# Nanobody mutations against a bacterial glutaredoxin

The target was a bacterial glutaredoxin, a member of a family of small redox proteins.

Target sequence: MEMNEITLFSRNNCSLCEEVKVWIDLLAYDYSFEFREKDIEEDDDLHEKYALQIPVVHVNGEELIFPQLSENAVRERLQKY

Starting nanobody sequence: EVQLVESGGGLVRAGGSLRLSCAASLRTFTFNRIGMGWFRQDPGKEREFVAAIRTLAGITSYPDSVKGRFTISKDNARNAVYLQMNNLKPEDTAVYYCAVDPERYLREESFDYWGQGTQVTVSS

A model of the two together, with the target as the first chain:
């Protein structure tokens, strides 16, 4: 059975990352998904890849970064099963 | 179906620290989609909100009276929340209750399930 997956790549002291967490929490009222947060400062490969782009969100394997990243953009990629 | 077990209370001198734990056994809810909170109460007084967390993404809330001194945290793998209390004052003396808000609104009236409480006593 398929389930939506959301991964947030973030770091401490990131106000935009906190805003994204609010979106994810609100979406959980309407959608089923697994959620993982990865702190890029704990992984040198993730830091090299994403340090200038956070918050980065993967929704069902699709990467979203500002300016395309928004609550609606995440919502549009979630499926109702 | 909901069982909440608080631990970690005790007697501590002013300026000291304590860490409270709340282990949750939940049959009807998924731990990572709820709100959990800590409240405290002196005998004969109304309950006071202390800290709350939405367990999915770790969004927290605190009143001004404890902000900067108390930190709520979660461990979703262990179905637990914690309250780290630093720089304790005699005014923090109370019974501390863990509670669950199934809809994670984080308002006092939405917390439907409560533990039995653990005593925290802060001496001068």

The site comprised target residues K21, V22, I24, D25, A28 and Y29 on a helix, Y31, S32 and F33 in a loop, and F35 and E37 on a strand. Residues are numbered sequentially along each chain, with no antibody numbering scheme. All structures and binding effects were computed rather than measured.

The starting nanobody met this site through R33 in CDR1, R54, L56, A57 and I59 in CDR2, and E103 and R104 in CDR3. Each variant was built on the running best and compared with it.

## L56E

The first variant carried L56E, and predicted binding was greatly diminished. In CDR2, L56 had rested against the target's I24, F33 and F35, a hydrophobic patch. With glutamate, no reliable pose was found. Burying a charge there probably cost hydration that the patch could not repay.

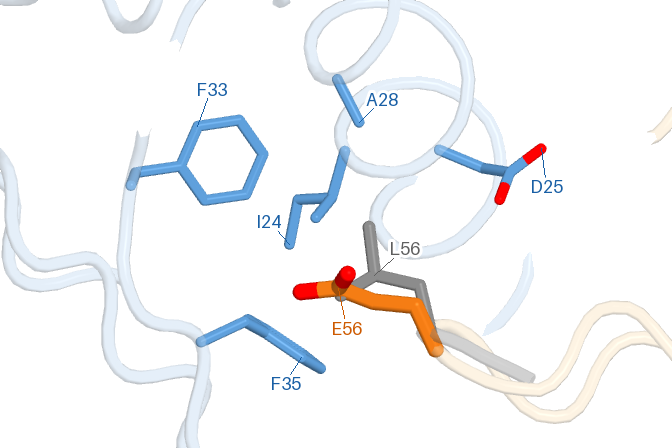
L56E laid onto the earlier pose near target I24, F33 and F35, with the old side chain gray, the new one orange and target residues blue. These views use one predicted model apiece and draw its polar contacts as dashes; the description keeps to bonds found in a majority of the models.

## R104G

Predicted affinity for R104G was severely compromised. This CDR3 arginine had formed a salt bridge with target D25, hydrogen-bonded to its backbone and lain against D25 and Y29. Glycine offered no side chain for these roles and may also have loosened the loop; the variant could not be placed with confidence.

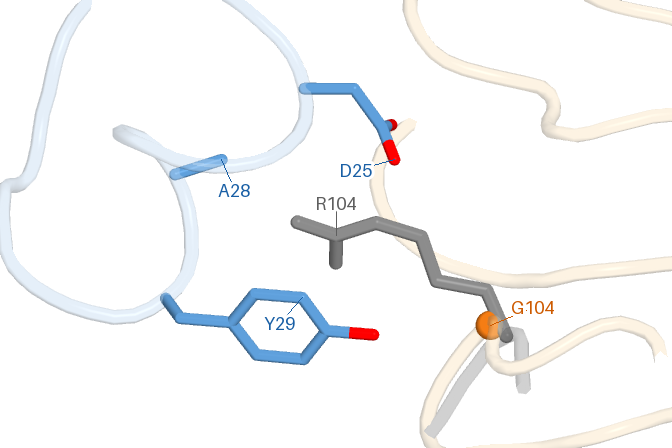
R104G laid onto the earlier pose beside target D25, A28 and Y29.

## R33F and R54K

With R33F and R54K, recognition of the target was predicted to deteriorate. Binder R33 had hydrogen-bonded to the backbone of target A28, Y31 and F33. Phenylalanine touched A28 and F33 but could not donate those bonds, a plausible cost, while K54 kept the salt bridge to target D25. Binder L56 also traded target F33 for K21. This variant alone could not separate the two mutations.

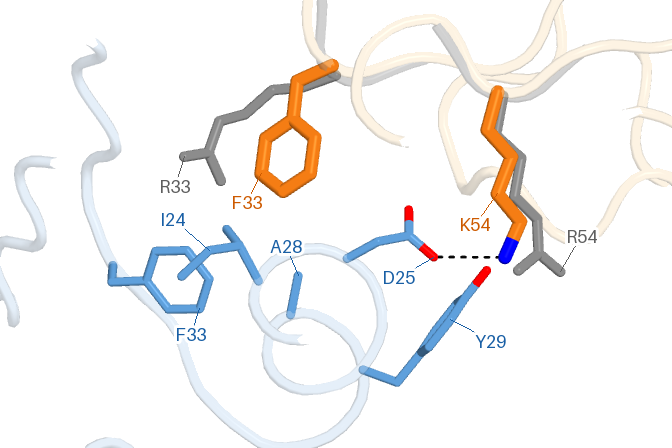
R33F and R54K near target D25, A28 and F33, with the old binder laid onto the new pose.

## L56T and E103V

Next came L56T with E103V, and modelled binding was much weakened. Threonine put a shorter, partly polar side chain where leucine had met target I24, F33 and F35. In CDR3, E103 had bonded to target Y29 through its own backbone, which valine could in principle also do. No dependable pose emerged, and either mutation may have contributed.

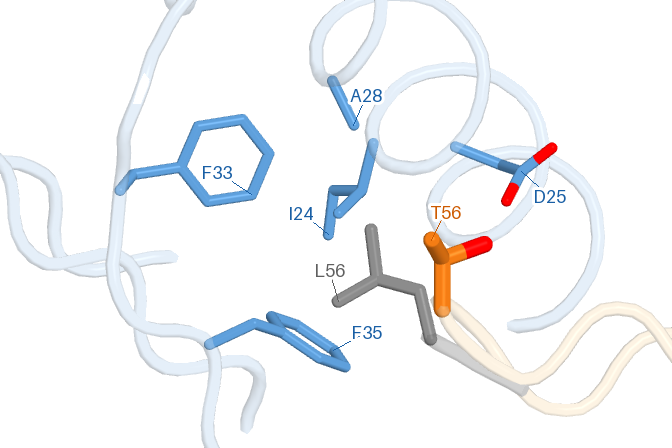
L56T laid onto the earlier pose near target I24, F33 and F35.

## A57P and Y105I

Expected affinity fell sharply for A57P with Y105I. Binder A57 had touched target K21, while Y105 in CDR3 only grazed target Y29. The variant had no trustworthy pose. Proline may have distorted CDR2, or the tyrosine may have supported CDR3, but such modest contacts did not explain the loss.

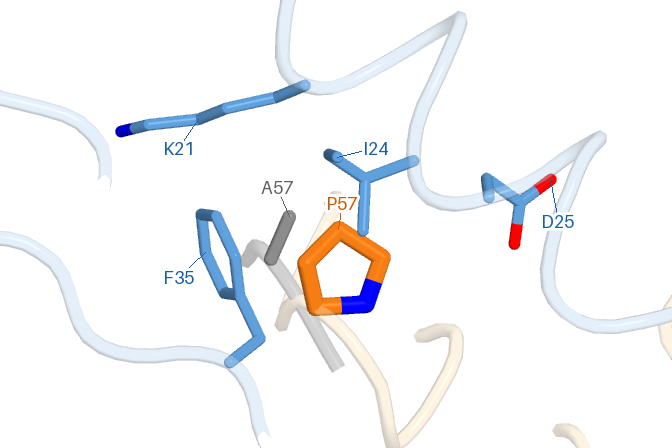
A57P beside target K21, I24 and F35.

## R104K

When R104K was made, the target was predicted to be bound less well. Lysine kept the positive charge and the contact with target Y29, but lost both the salt bridge and the backbone hydrogen bond to D25. Binder R33 also lost its hold on target A28 and Y31. Arginine's longer reach and broad guanidinium group seemed to matter beyond charge.

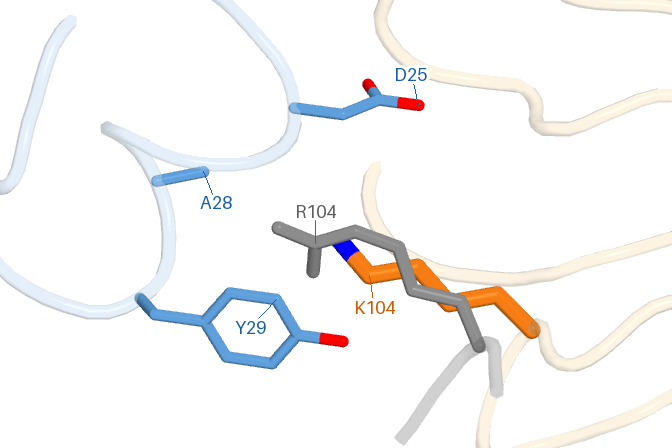
R104K beside target D25, A28 and Y29.

## L56A

L56A was examined next and greatly reduced predicted binding, leaving no convincing pose. Alanine added no charge or polarity, but its methyl group was probably too short to cover target I24, F33 and F35 as leucine had. This suggested that the patch needed bulk as well as a nonpolar partner.

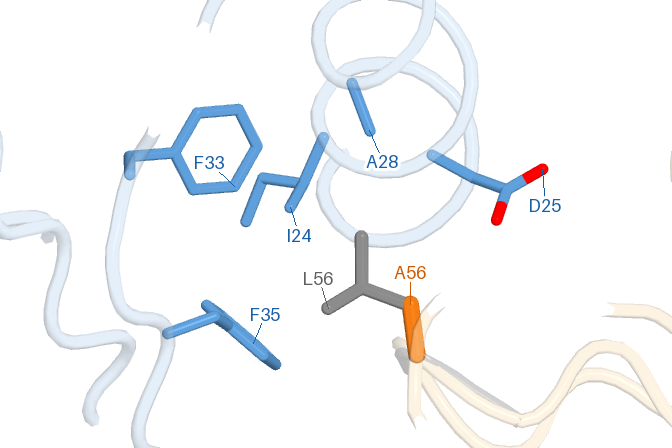
L56A laid onto the earlier pose near target I24, F33 and F35.

## R54K

Predicted affinity improved for R54K alone, and this variant became the running best. Lysine lay against target D25 and formed a salt bridge with it, just as arginine had, so these contacts did not explain the gain. The result did suggest that R33F had caused the loss when the two were paired. K54 was carried forward.

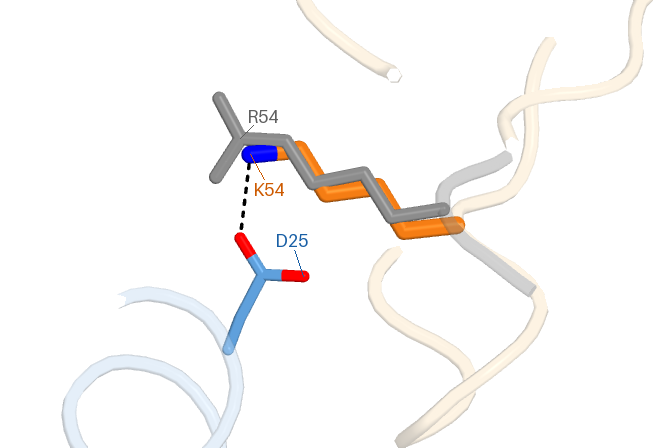
R54K beside target D25.

## A57D

With A57D, modelled recognition deteriorated badly. In the running best, A57 touched target K21 and F35. Aspartate might have paired with that lysine, but no reliable pose formed. A carboxylate next to the F35 ring, and near the target's acidic D25, was probably a poor fit.

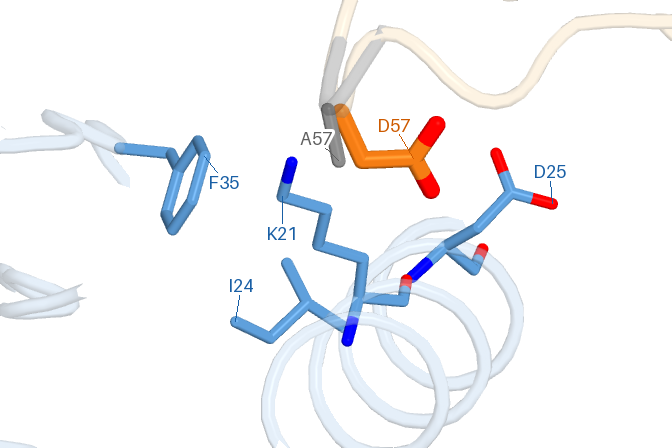
A57D laid onto the earlier pose near target K21, D25 and F35.

## R33L and E103D

The next variant combined R33L and E103D, and predicted binding was diminished. Leucine touched target D25 and F33 but gave up arginine's hydrogen bonds to the target backbone. D103 only brushed target Y29, without the earlier backbone bond. The pose shifted, taking binder L56 off target F33. Lost hydrogen bonds at either mutated position could have been responsible.

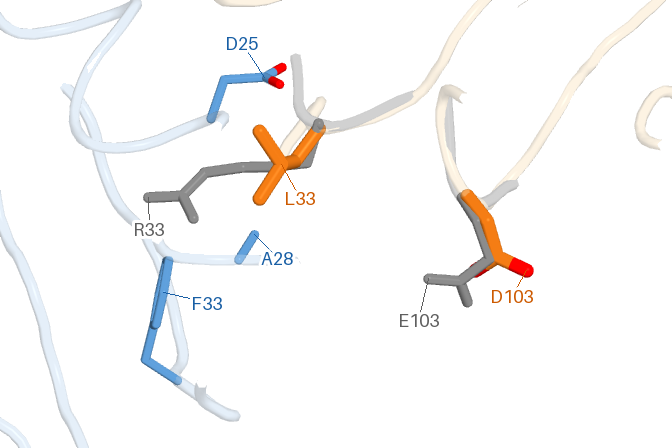
R33L and E103D with target D25, A28 and F33, the old binder laid onto the new pose.

## R104K with K54 in place

Predicted affinity was heavily compromised when R104K was repeated on the new running best. This time lysine kept a salt bridge to target D25 as well as contact with Y29, yet it again lacked the bond to the D25 backbone. Binder R33 lost its bond to target A28, and L56 left target F35. The salt bridge alone was apparently not enough.

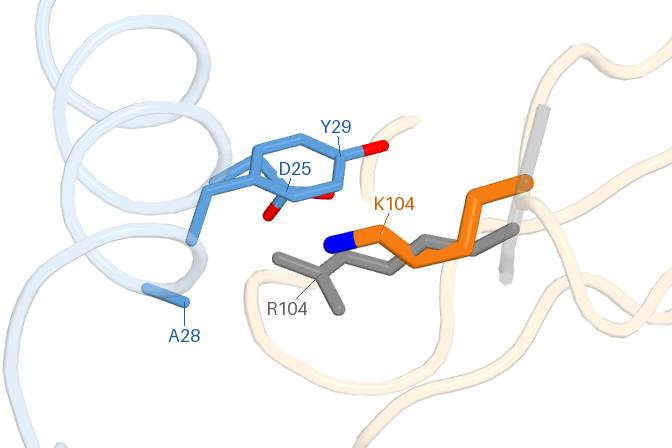
R104K with target D25, A28 and Y29.

## E103V and Y105F

Making E103V and Y105F led to much poorer predicted recognition, with no dependable pose. The original residues had offered target Y29 only a backbone hydrogen bond and a glancing touch, too little to explain the result. Losing the carboxylate or the hydroxyl may have changed the shape of CDR3 around R104.

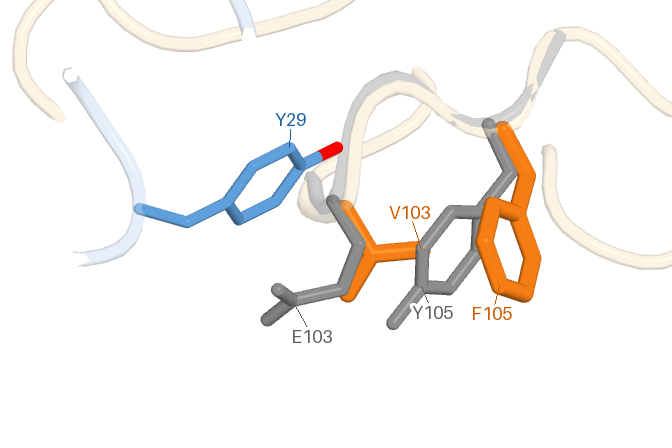
E103V and Y105F laid onto the earlier pose beside target Y29.

## K54R and R104A

Here K54R was combined with R104A, and computed binding dropped steeply. The complex could not be modelled with confidence. The first mutation restored the starting arginine, which had been able to pair with target D25, while the second removed the side chain that spanned D25 and Y29. R104A was the likelier main cause, although both could have contributed.

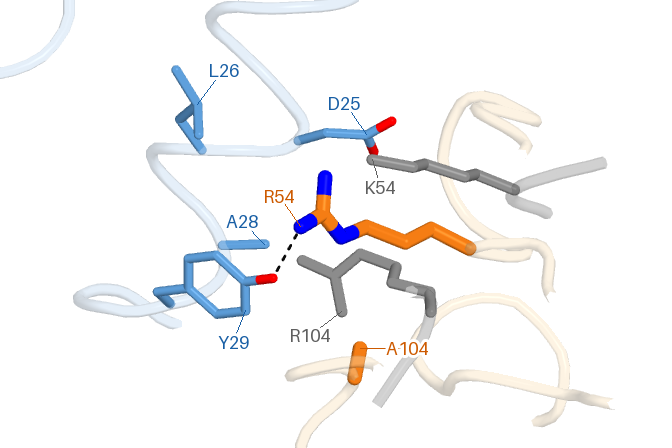
K54R and R104A near target D25, A28 and Y29.

## R33Y and A57P

Expected affinity for R33Y with A57P was far lower, and no credible pose was found. Tyrosine's hydroxyl was unlikely to replace arginine's bonds to the backbone of target A28, Y31 and F33. Proline constrained the binder's backbone where alanine had met target K21 and F35. Their separate effects remained unknown.

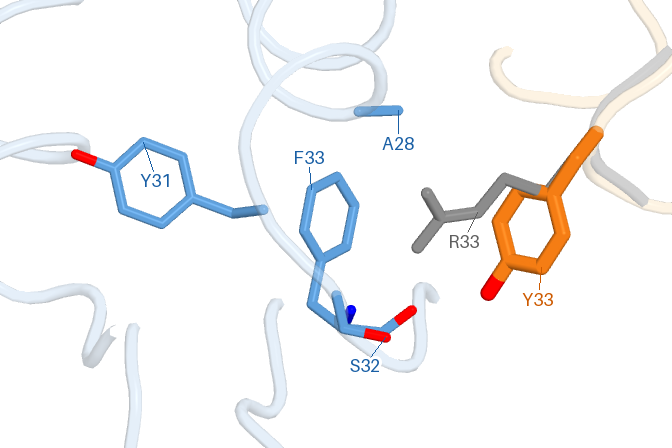
R33Y laid onto the earlier pose near target A28, Y31 and F33.

## I59T and Y105T

With I59T and Y105T, recognition was predicted to worsen greatly. In CDR2, I59 had lain along target K21, V22 and D25, while Y105 skimmed target Y29. Neither threonine made a lasting contact. Binder K54 also lost its salt bridge to D25, R33 its bond to target A28, and L56 its contact with target F33. Less nonpolar bulk at either position may have unsettled the wider interface.

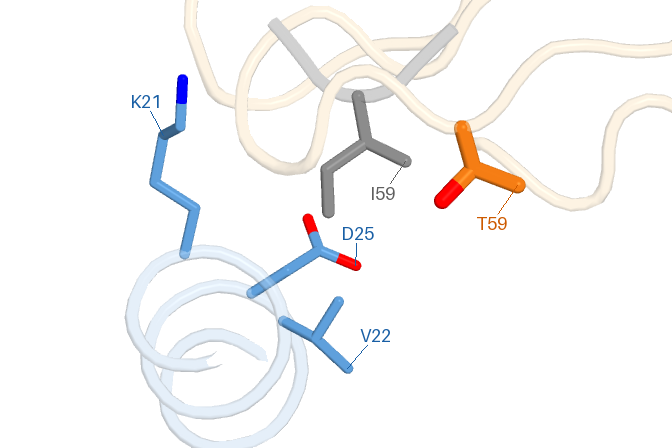
I59T beside target K21, V22 and D25.

## L56Q

L56Q followed, and modelled binding was greatly diminished, with no reliable pose. Glutamine was uncharged and long enough to reach target I24, F33 and F35, but its amide would have needed hydrogen-bond partners that those side chains lacked. Together with L56E and L56A, this pointed to a need for both size and hydrophobicity.

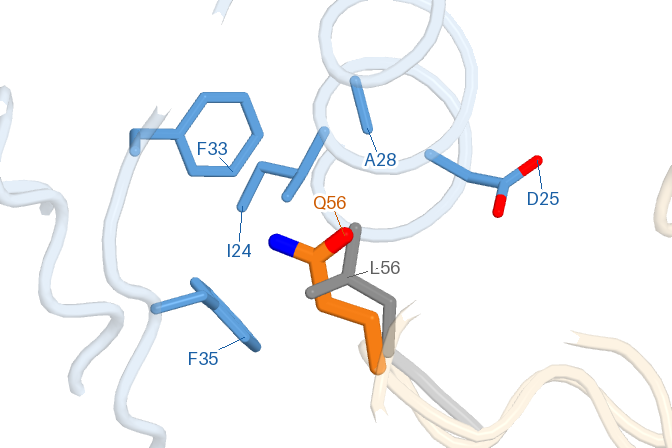
L56Q laid onto the earlier pose near target I24, F33 and F35.

## R104A

Predicted affinity fell a long way for R104A alone. Alanine lost all of arginine's interactions with target D25 and scarcely reached Y29. As in both R104K variants, binder R33 lost its bond to target A28, suggesting that R104 also helped keep R33 in position.

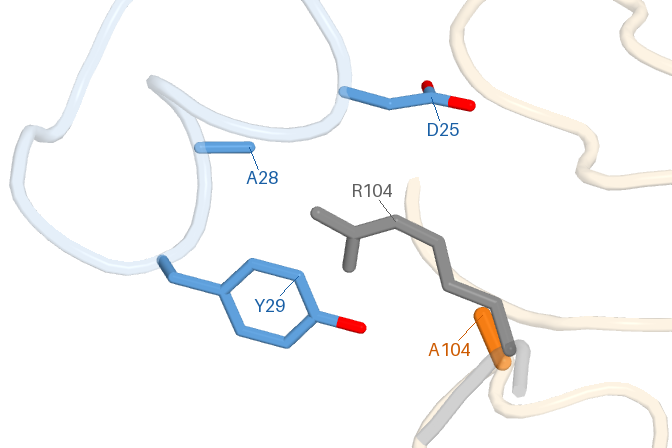
R104A beside target D25, A28 and Y29.

## R33Q and R104V

When R33Q and R104V were made together, predicted recognition deteriorated severely and no trustworthy pose remained. Glutamine could still donate hydrogen bonds, but had less reach toward the backbone of target A28, Y31 and F33. Valine could not form a salt bridge with target D25. Because every lone substitution of R104 had already done harm, the pair said little about R33Q itself.

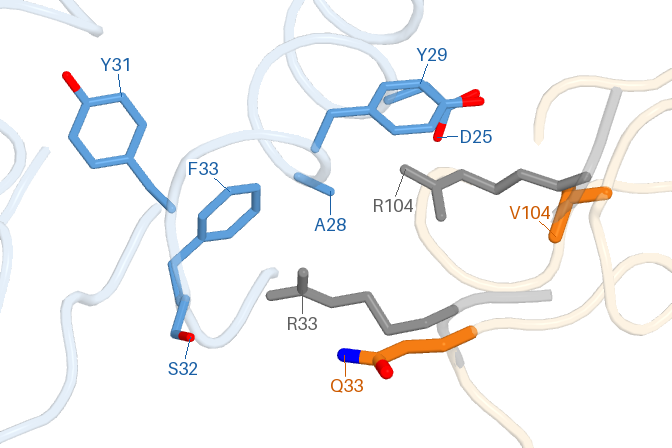
R33Q and R104V near target D25, A28, Y29, Y31 and F33.

## L56M and A57V

This variant combined L56M and A57V, and predicted binding was enhanced, making it the running best. Methionine kept leucine's contacts with target I24, F33 and F35 and also reached A28. Valine kept alanine's contacts with target K21 and F35 and added I24, while binder I59 lost contact with target D25. The longer, flexible methionine and the bulkier valine probably covered the hydrophobic patch more fully. Both were kept, though neither was tested alone.

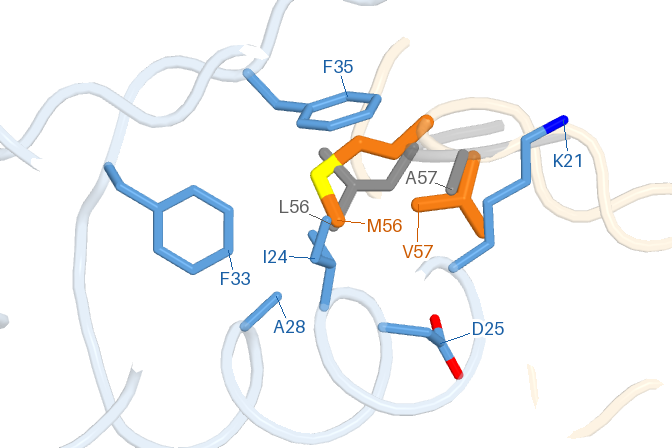
L56M and A57V against target K21, I24, A28, F33 and F35.

## The final design

The best design overall carried R54K, L56M and A57V, all in CDR2. It was predicted to bind far better than the starting nanobody, with moderate confidence in the modelled interface.

Final sequence: EVQLVESGGGLVRAGGSLRLSCAASLRTFTFNRIGMGWFRQDPGKEREFVAAIKTMVGITSYPDSVKGRFTISKDNARNAVYLQMNNLKPEDTAVYYCAVDPERYLREESFDYWGQGTQVTVSS

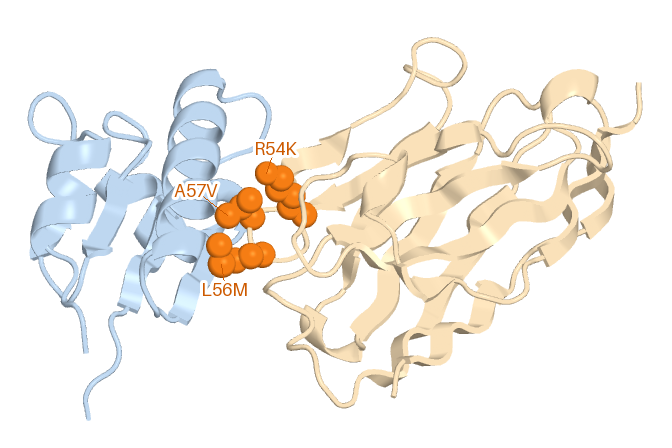
The whole final complex, with the target pale blue, the binder pale orange and the side chains that differ from the start as orange spheres.

## What this target wants from a binder

The predictions favored substantial nonpolar side chains over the target's I24, A28, F33 and F35. Leucine served at binder position 56, and methionine paired with valine at 57 served better. Small, polar or charged residues at 56 were disfavored, as was aspartate at 57. Proline at 57 appeared only in pairs, both of which fared poorly.

At target D25, the predictions favored two positively charged partners. Lysine was preferred at binder position 54. Position 104 called for arginine, which combined a salt bridge, a hydrogen bond to the D25 backbone and contact with target Y29; lysine, alanine and glycine all fell short.

The models also favored keeping binder R33 as a donor to the backbone of target A28 and F33, I59 against target V22, and E103 and Y105 near target Y29. That evidence was less direct, because these positions were mutated only in pairs. Overall, the predictions favored fuller nonpolar coverage from CDR2 while leaving the arginines of CDR1 and CDR3 in place.